User: The target is a RusA family crossover junction endodeoxyribonuclease from Caulobacteraceae.

Target sequence: MTTTTSKSANALSAVLPFDPVPSPRPRVAVRGKFPTVYMPTDYMDWKKAVAAYVQDAGLSAPEGLFEAPVALDLVCHVERPKTSKLLYPKPDADNYAKSVMDAFNDSGRLWKDDCQVHDLRVRKRWAEGEPGVSFTLTYET

Starting nanobody, numbered sequentially along the chain: EVQLVESGGGLVQTGDSLRLSCAASGSALSLLPVAWFRQAPGKQRELVARVRFRRPPKYADFAKVRFTISRDTAKQTVYLQMSSLRPEDTAVYYCAVPFGLGTYWGQGTQVTVSS

The two are predicted to dock like this:
Amino acid sequence: MTTTTSKSANALSAVLPFDPVPSPRPRVAVRGKFPTVYMPTDYMDWKKAVAAYVQDAGLSAPEGLFEAPVALDLVCHVERPKTSKLLYPKPDADNYAKSVMDAFNDSGRLWKDDCQVHDLRVRKRWAEGEPGVSFTLTYET
Amino acid sequence: EVQLVESGGGLVQTGDSLRLSCAASGSALSLLPVAWFRQAPGKQRELVARVRFRRPPKYADFAKVRFTISRDTAKQTVYLQMSSLRPEDTAVYYCAVPFGLGTYWGQGTQVTVSS
Repeated sequence: MTTTTSKSANALSAVLPFDPVPSPRPRVAVRGKFPTVYMPTDYMDWKKAVAAYVQDAGLSAPEGLFEAPVALDLVCHVERPKTSKLLYPKPDADNYAKSVMDAFNDSGRLWKDDCQVHDLRVRKRWAEGEPGVSFTLTYET
Repeated sequence: EVQLVESGGGLVQTGDSLRLSCAASGSALSLLPVAWFRQAPGKQRELVARVRFRRPPKYADFAKVRFTISRDTAKQTVYLQMSSLRPEDTAVYYCAVPFGLGTYWGQGTQVTVSS
């Protein structure tokens, strides 16, 4: 798998080398007297790994633009299950976008808060090679 | 930065087993894809096996039956268990991890299988 990053004064492009994971519905469990709302452990582990990757790979907002409006463009390259005959990955595209935005938010490096994302494009497709998420962030100057 | 150290290679006889280890340093790589490659003299480097986050491992055809890749996240280590070794398995074995702008490679560990 090849990871590619490009930078300009107000833009950042890279590949997250993780199989895309759609944001799941929160789960509810009864423990003791009260219900508890939680997210599946597998999703939480994925989110932590992506956030750590952003930090460790040195991916960050350009100097002075951490709180700027930002456009996010995502392509989710999803591994086709052997038995699937669909022309596209089944999980909803917005759930894939939600998971990546949550991980980026947790990374603390690409923006202050995901409410800064004023323009969002997400595409999902069967991976032609290694699965991953290609993205471009474009910050307003 | 990621540093990768392979170990476990050596000289063995046909039919023997070996377990290769790939230890990672620097960061939490427990969920990233990690691959073993090998390169025999005069040949191109080829994939042996890859472990991925929450996906079945991928194996080259020659490795599907005889080799097993696994990951120990607590130790930041990936293993390649090789069984029923043959002389054609003789090669330098490398582990590789995608990170940042490219791929980090270890220095390699020599496996030599005598007949």

Reply: Every structure and effect described here comes from a computer model's assessment of the interface, not from measurement.

User: The first mutant carries L31->Y in the binder's CDR1, where the leucine rests against target A49. Is that harmful or helpful to the complex?

Reply: Helpful, the model predicts, so this becomes the template. Y31 keeps A49, reaches target F18 and Y53, and hydrogen bonds to D56. Tyrosine probably suits this spot because its ring covers a hydrophobic patch while its hydroxyl can pair with the acid at the edge.

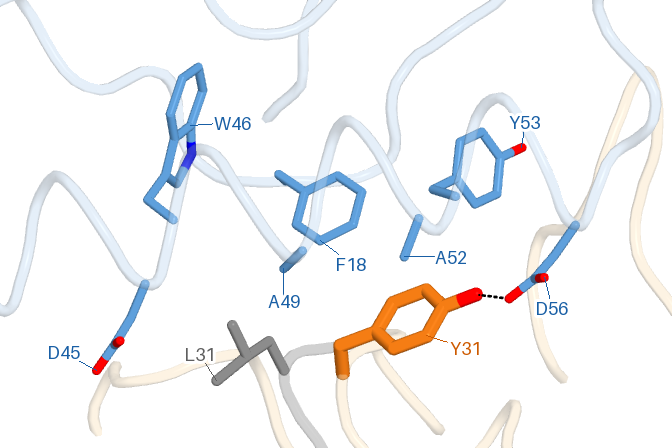
L31->Y near target F18, A49, Y53 and D56, with the old side chain gray, the new one orange and target residues blue. Throughout, dashed lines are the polar contacts of just the one model drawn; the text goes by what most predictions agree on, which may be fewer bonds.

User: Next come L32->G, R50->K and L101->Q together, one in each CDR. In the template, L32 touches target Y53, R50 forms a salt bridge with E130, and L101 lies against A14. In what direction, if any, would they move binding?

Reply: Upward in the prediction, and all three are carried forward. G32 only grazes target P17, K50 keeps the E130 bridge, and Q101 meets T5 and hydrogen bonds to the S13 backbone. Binder S27 gains a hydrogen bond to target D56, and Y31 adds contact with A52 and D56. CDR1 may settle better without the leucine, but no single replacement can take the credit.

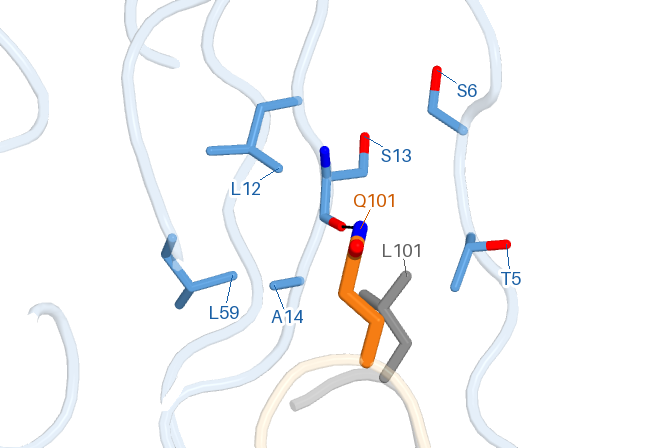
L101->Q beside target T5, S13 and A14.

User: F99 in CDR3 sits against target Y53, D56 and A57. What does F99->D do to the strength of the complex?

Reply: It is predicted to weaken it, so F99 stays. The pose shifts, and D99 offers only a backbone hydrogen bond to target Y53. Trading a broad ring for a short acid likely sacrifices hydrophobic burial and brings negative charge close to D56.

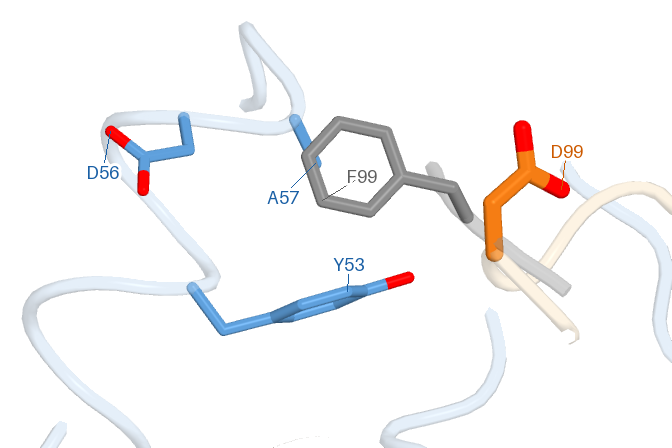
F99->D near target Y53, D56 and A57.

User: Binder Y31 now touches target F18, A49, A52, Y53 and D56, and hydrogen bonds to D56. Is the reversion Y31->L harmful or helpful?

Reply: Harmful, by the model's estimate, and the tyrosine is kept. Leucine reaches only the two alanines. This mirrors the first mutant and suggests that hydrophobicity alone is insufficient without tyrosine's reach and hydroxyl.

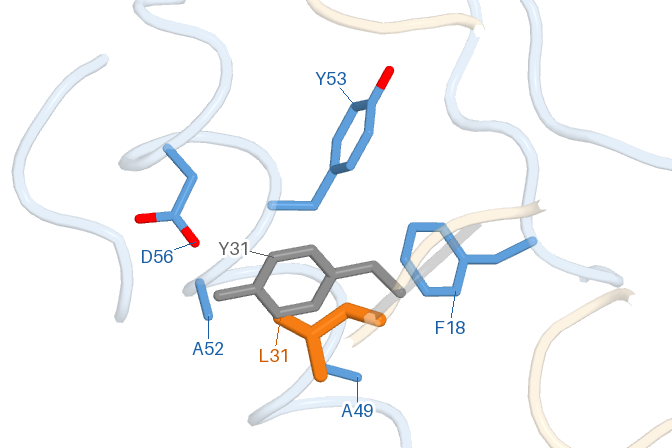
Y31->L among target F18, A49, A52, Y53 and D56.

User: T103 in CDR3 just brushes the target's M1, T2 and T3. Which way, if any, would T103->Y move binding?

Reply: Predicted binding goes sharply downward, and the template stands. Y103 only skims target T2, the pose shifts, and binder Y31 loses Y53 and D56, hydrogen bond included. The bulky ring may be accommodated at the expense of better contacts elsewhere.

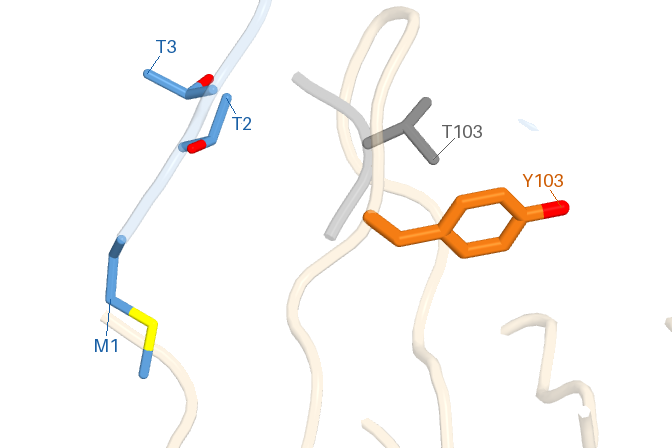
T103->Y beside target M1, T2 and T3.

User: F53 in the binder's CDR2 contacts target F18 and A49. What does F53->L do to the strength of the complex?

Reply: Nothing notable is predicted, so F53 remains. L53 has no consistent partner, but binder P33 and R52 pick up target E130, the arginine through a salt bridge. Those gains may offset the missing ring.

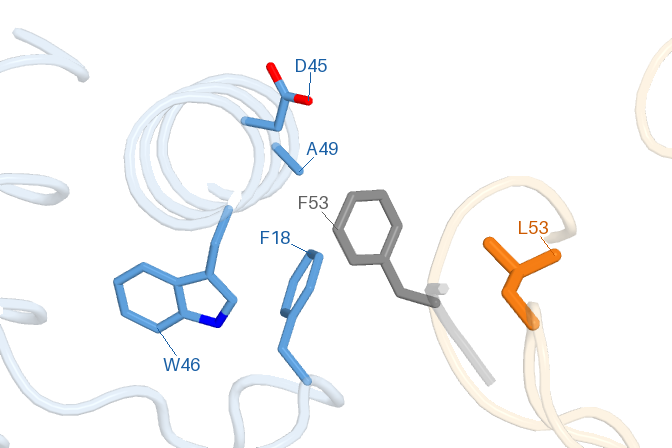
F53->L near target F18, W46 and A49.

User: Consider Y31->L, K50->R and Q101->I together. Y31 spans the patch from target F18 to D56, K50 pairs with E130, and Q101 touches T5 and bonds to the S13 backbone. Harmful or helpful?

Reply: Very harmful in the model, and none is adopted. L31 again reaches only target A49 and A52, while R50 keeps E130. I101 contacts T5, with a hydrogen bond through its own backbone, but loses S13. Binder K58 also loses its salt bridge to target E79. Y31->L is unfavorable alone and probably contributes, but the other two cannot be separated here.

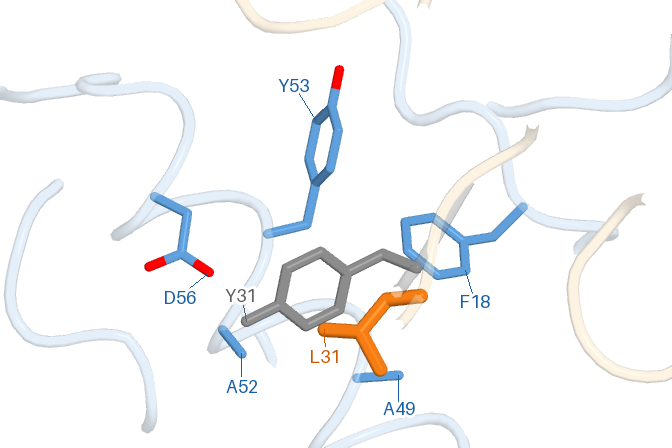
Y31->L, from the combined mutant, near target F18, A49, A52, Y53 and D56.

User: Back to binder T103, with its faint contact with the target's first residues. In what direction would T103->A move binding?

Reply: Downward, as computed, so threonine stays. A103 makes no lasting contact, and binder F99 and G100 both lose target Y53. Since larger and smaller side chains both fare worse, the branched threonine may help hold CDR3 in shape.

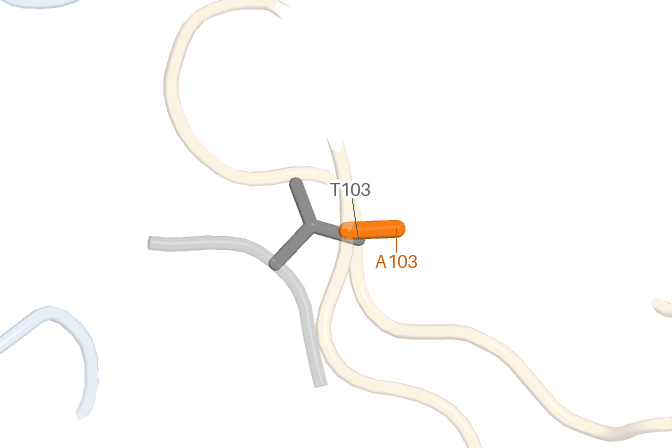
T103->A, with the old binder laid onto the new pose and no target residue close enough to draw.

User: P98 in CDR3 lies at the fringe of target P17 and Y53. What does P98->R do to the strength of the complex?

Reply: It strengthens the modelled complex, and R98 joins the template. The arginine lies along target M1 and hydrogen bonds to T3. Its length probably lets it reach the N-terminus, which proline cannot, although chain ends are often mobile and these contacts deserve caution.

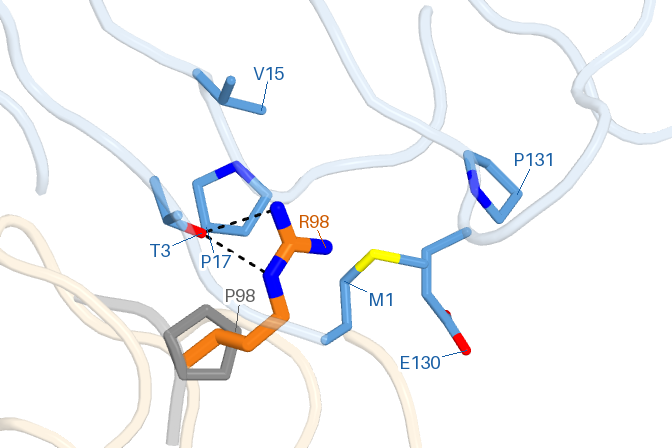
P98->R near target M1, T3 and P17.

User: G32 in CDR1 makes only glancing contact with target P17. Is G32->D harmful or helpful?

Reply: It is predicted to be strongly harmful, and glycine is retained. D32 touches target Y53, but binder S27 and Y31 both lose their hydrogen bonds to D56. The added side chain and charge likely disturb the way CDR1 sits on that helix.

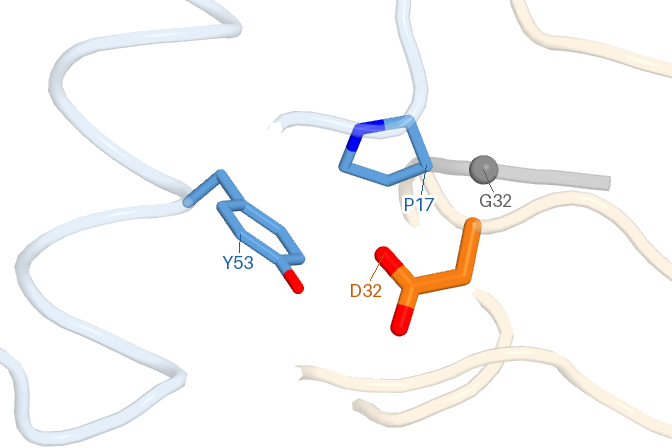
G32->D beside target P17 and Y53.

User: R54 in CDR2 forms salt bridges with target D42 and D45. Where would R54->Q move binding?

Reply: Upward, the prediction says, making this the new template. Q54 hydrogen bonds to the target's D42 backbone, and neighboring binder F53 gains W46. Exposed salt bridges can be worth little because water competes for the charges, and the shorter glutamine may let the loop fit more closely.

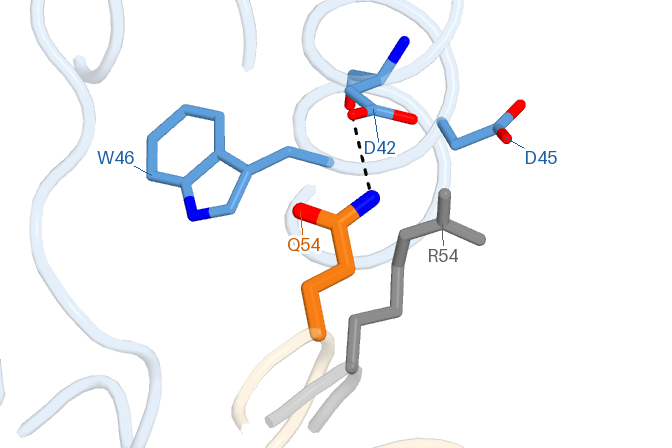
R54->Q near target D42, D45 and W46.

User: In the current template, binder Q101 rests on target T5. What does Q101->I alone do to the strength of the complex?

Reply: The model expects a weaker complex, so Q101 stays. Isoleucine touches T5 too, and the contacts do not explain the difference. A polar side chain may simply suit this threonine-rich stretch better.

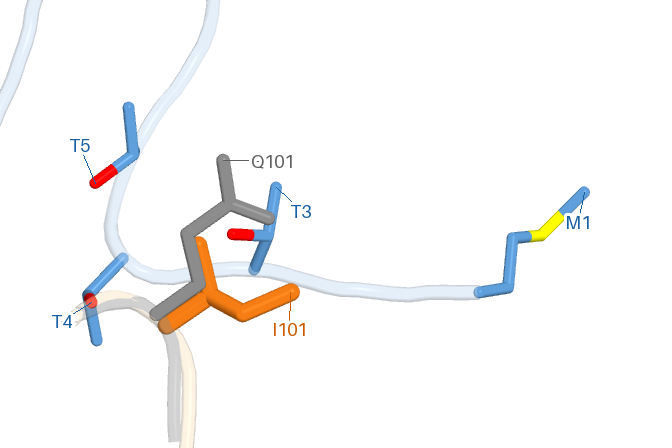
Q101->I beside target T3, T4 and T5.

User: Now take Q54->N, R55->K and K58->G in CDR2. Q54 bonds to the target's D42 backbone, R55 forms a salt bridge with D19, and K58 forms one with E79. Are they harmful or helpful?

Reply: Harmful, as modelled, and the template is unchanged. N54 scarcely reaches D42, K55 touches D19 without the salt bridge, and G58 has no side chain to offer E79. Shortening these residues seems to break their polar links, though each one's share is unknown.

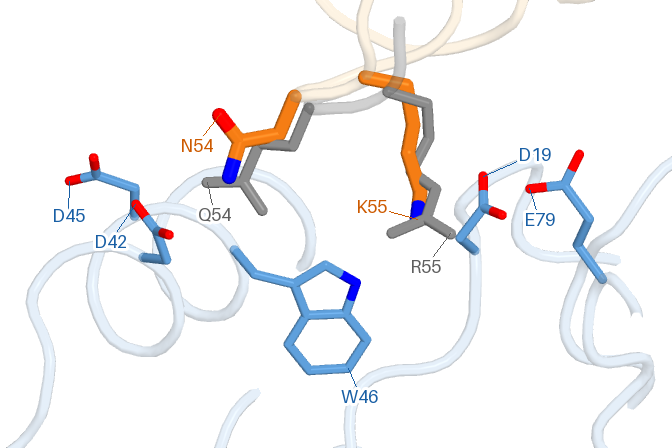
R55->K and Q54->N near target D19, D42 and E79.

User: Another CDR2 mutant combines R52->H, F53->Y and K58->Y. R52 bridges to target D19 and E79 and touches P131, F53 contacts F18, W46 and A49, and K58 pairs with E79. In what direction would binding move?

Reply: Far downward in the prediction, so none is kept. H52 touches target F18, the binder's new Y53 holds F18 and A49 but not W46, and Y58 finds no regular partner. Binder S27 and Q54 also lose their hydrogen bonds. Removing positive charge opposite the target's acids is a plausible cause, but it is not isolated.

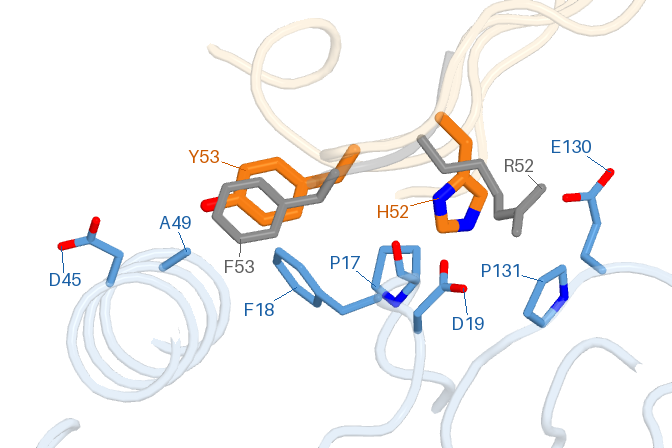
F53->Y and R52->H near target F18, D19 and A49.

User: What do F53->W, F99->M and G102->N do to the strength of the complex? Binder F53 lies against target F18, W46 and A49, F99 covers Y53, D56 and A57, and G102 in CDR3 has no stable contact.

Reply: They greatly weaken the predicted complex and are set aside. W53 keeps its partners and adds target D45, but binder Y31 loses A49 and Q54 loses D42. M99 gives up target Y53, and N102 remains unengaged. Crowding by tryptophan and loss of the ring at 99 could each contribute.

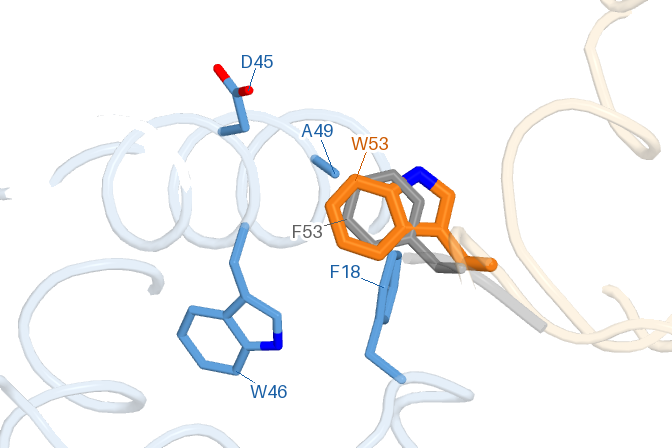
F53->W among target F18, D45, W46 and A49.

User: Next are G32->Y, R52->S and R55->Y. Binder G32 grazes target P17, R52 pairs with D19 and E79, and R55 also pairs with D19. Harmful or helpful?

Reply: Severely harmful by prediction, and the template holds. The model cannot place this mutant reliably, so there are no trustworthy new contacts to describe. Losing both arginines opposite D19 while adding bulk at 32 is a reasonable but unproven explanation.

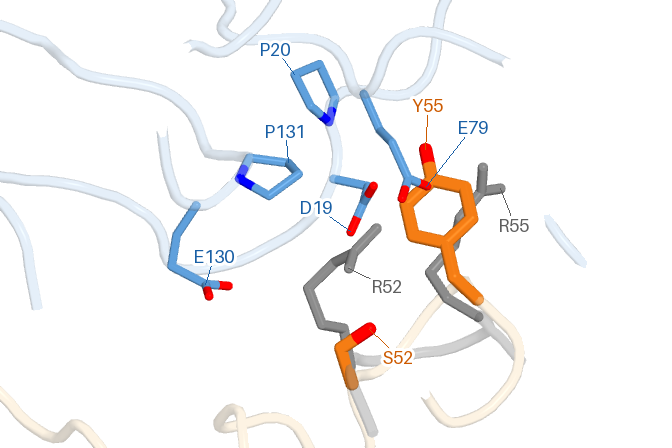
R55->Y and R52->S, laid onto the template's pose, near target D19, E79 and E130.

User: G100 in CDR3 hydrogen bonds through its backbone to target Y53. In what direction, if any, would G100->N move binding?

Reply: Predicted binding stays put, and so does the template. N100 keeps the bond and adds target A57, while binder Q101 bonds to the V15 backbone. The substitution is probably tolerated because the original bond needs no side chain, and the additions bring no clear gain.

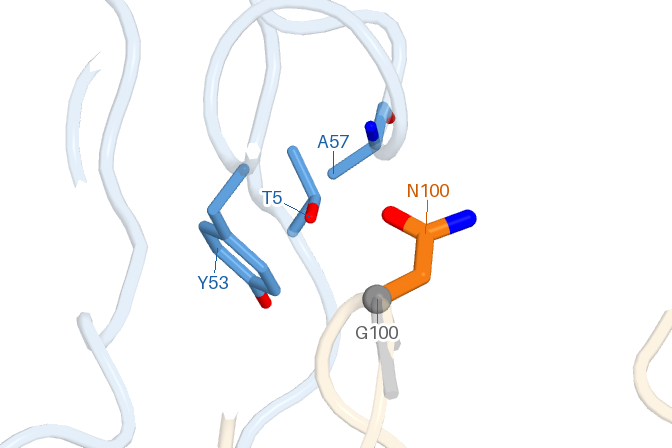
G100->N beside target T5, Y53 and A57.

User: Binder G102 has no regular partner on the target. What does G102->E do to the strength of the complex?

Reply: Nothing notable, according to the model, so G102 is kept. E102 only brushes target T3, and binder Q101 gains contact and a hydrogen bond with V15. The glutamate likely stays mostly in solvent, where its charge matters little.

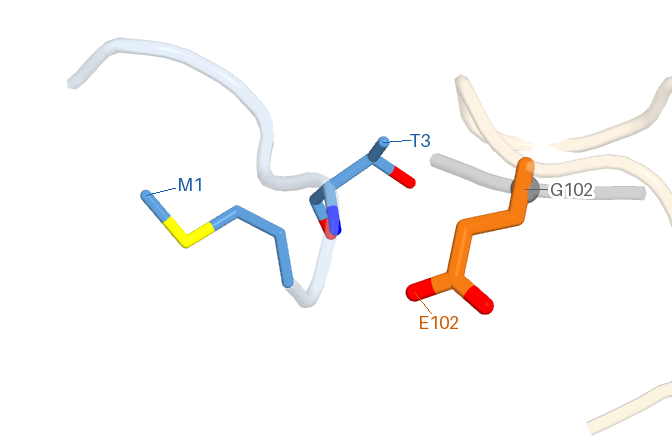
G102->E near target M1 and T3.

User: Which design comes out best overall, and what does this target want from a binder?

Reply: The best is the template carrying L31->Y, L32->G, R50->K, R54->Q, P98->R and L101->Q. It is predicted to bind far better than the starting nanobody, with a confidently modelled interface.

Final sequence: EVQLVESGGGLVQTGDSLRLSCAASGSALSYGPVAWFRQAPGKQRELVAKVRFQRPPKYADFAKVRFTISRDTAKQTVYLQMSSLRPEDTAVYYCAVRFGQGTYWGQGTQVTVSS

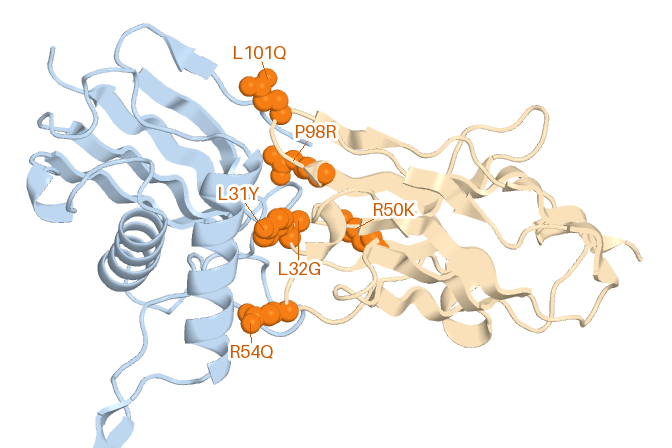
The whole final complex, with the target pale blue, the binder pale orange and side chains that differ from the start as orange spheres.

The predictions favor aromatic cover for the target's F18 and the helix face from W46 to A57. Tyrosine at binder 31 has the clearest support, combining hydrophobic contact with a hydrogen bond to D56, which binder S27 also engages. Phenylalanine suits binder 99, next to the backbone bond from G100 to target Y53. F53 adds cover, though leucine is tolerated there.

For the target's acidic D19, E79 and E130, they favor long, positive side chains at binder 50, 52, 55 and 58, although that evidence comes from combined replacements. Charge pairing is not always preferred, since glutamine outperforms arginine at 54. Near the target's N-terminus, glutamine is favored at 101 and arginine at 98, though R98's contacts are not among those that persist in the final model.

They favor keeping G32 and T103, while positions 100 and 102 show some freedom. The things to avoid are aspartate at 32 or 99, leucine at 31, isoleucine at 101, tyrosine or alanine at 103, and combinations that strip CDR2 of its salt bridges to D19 and E79.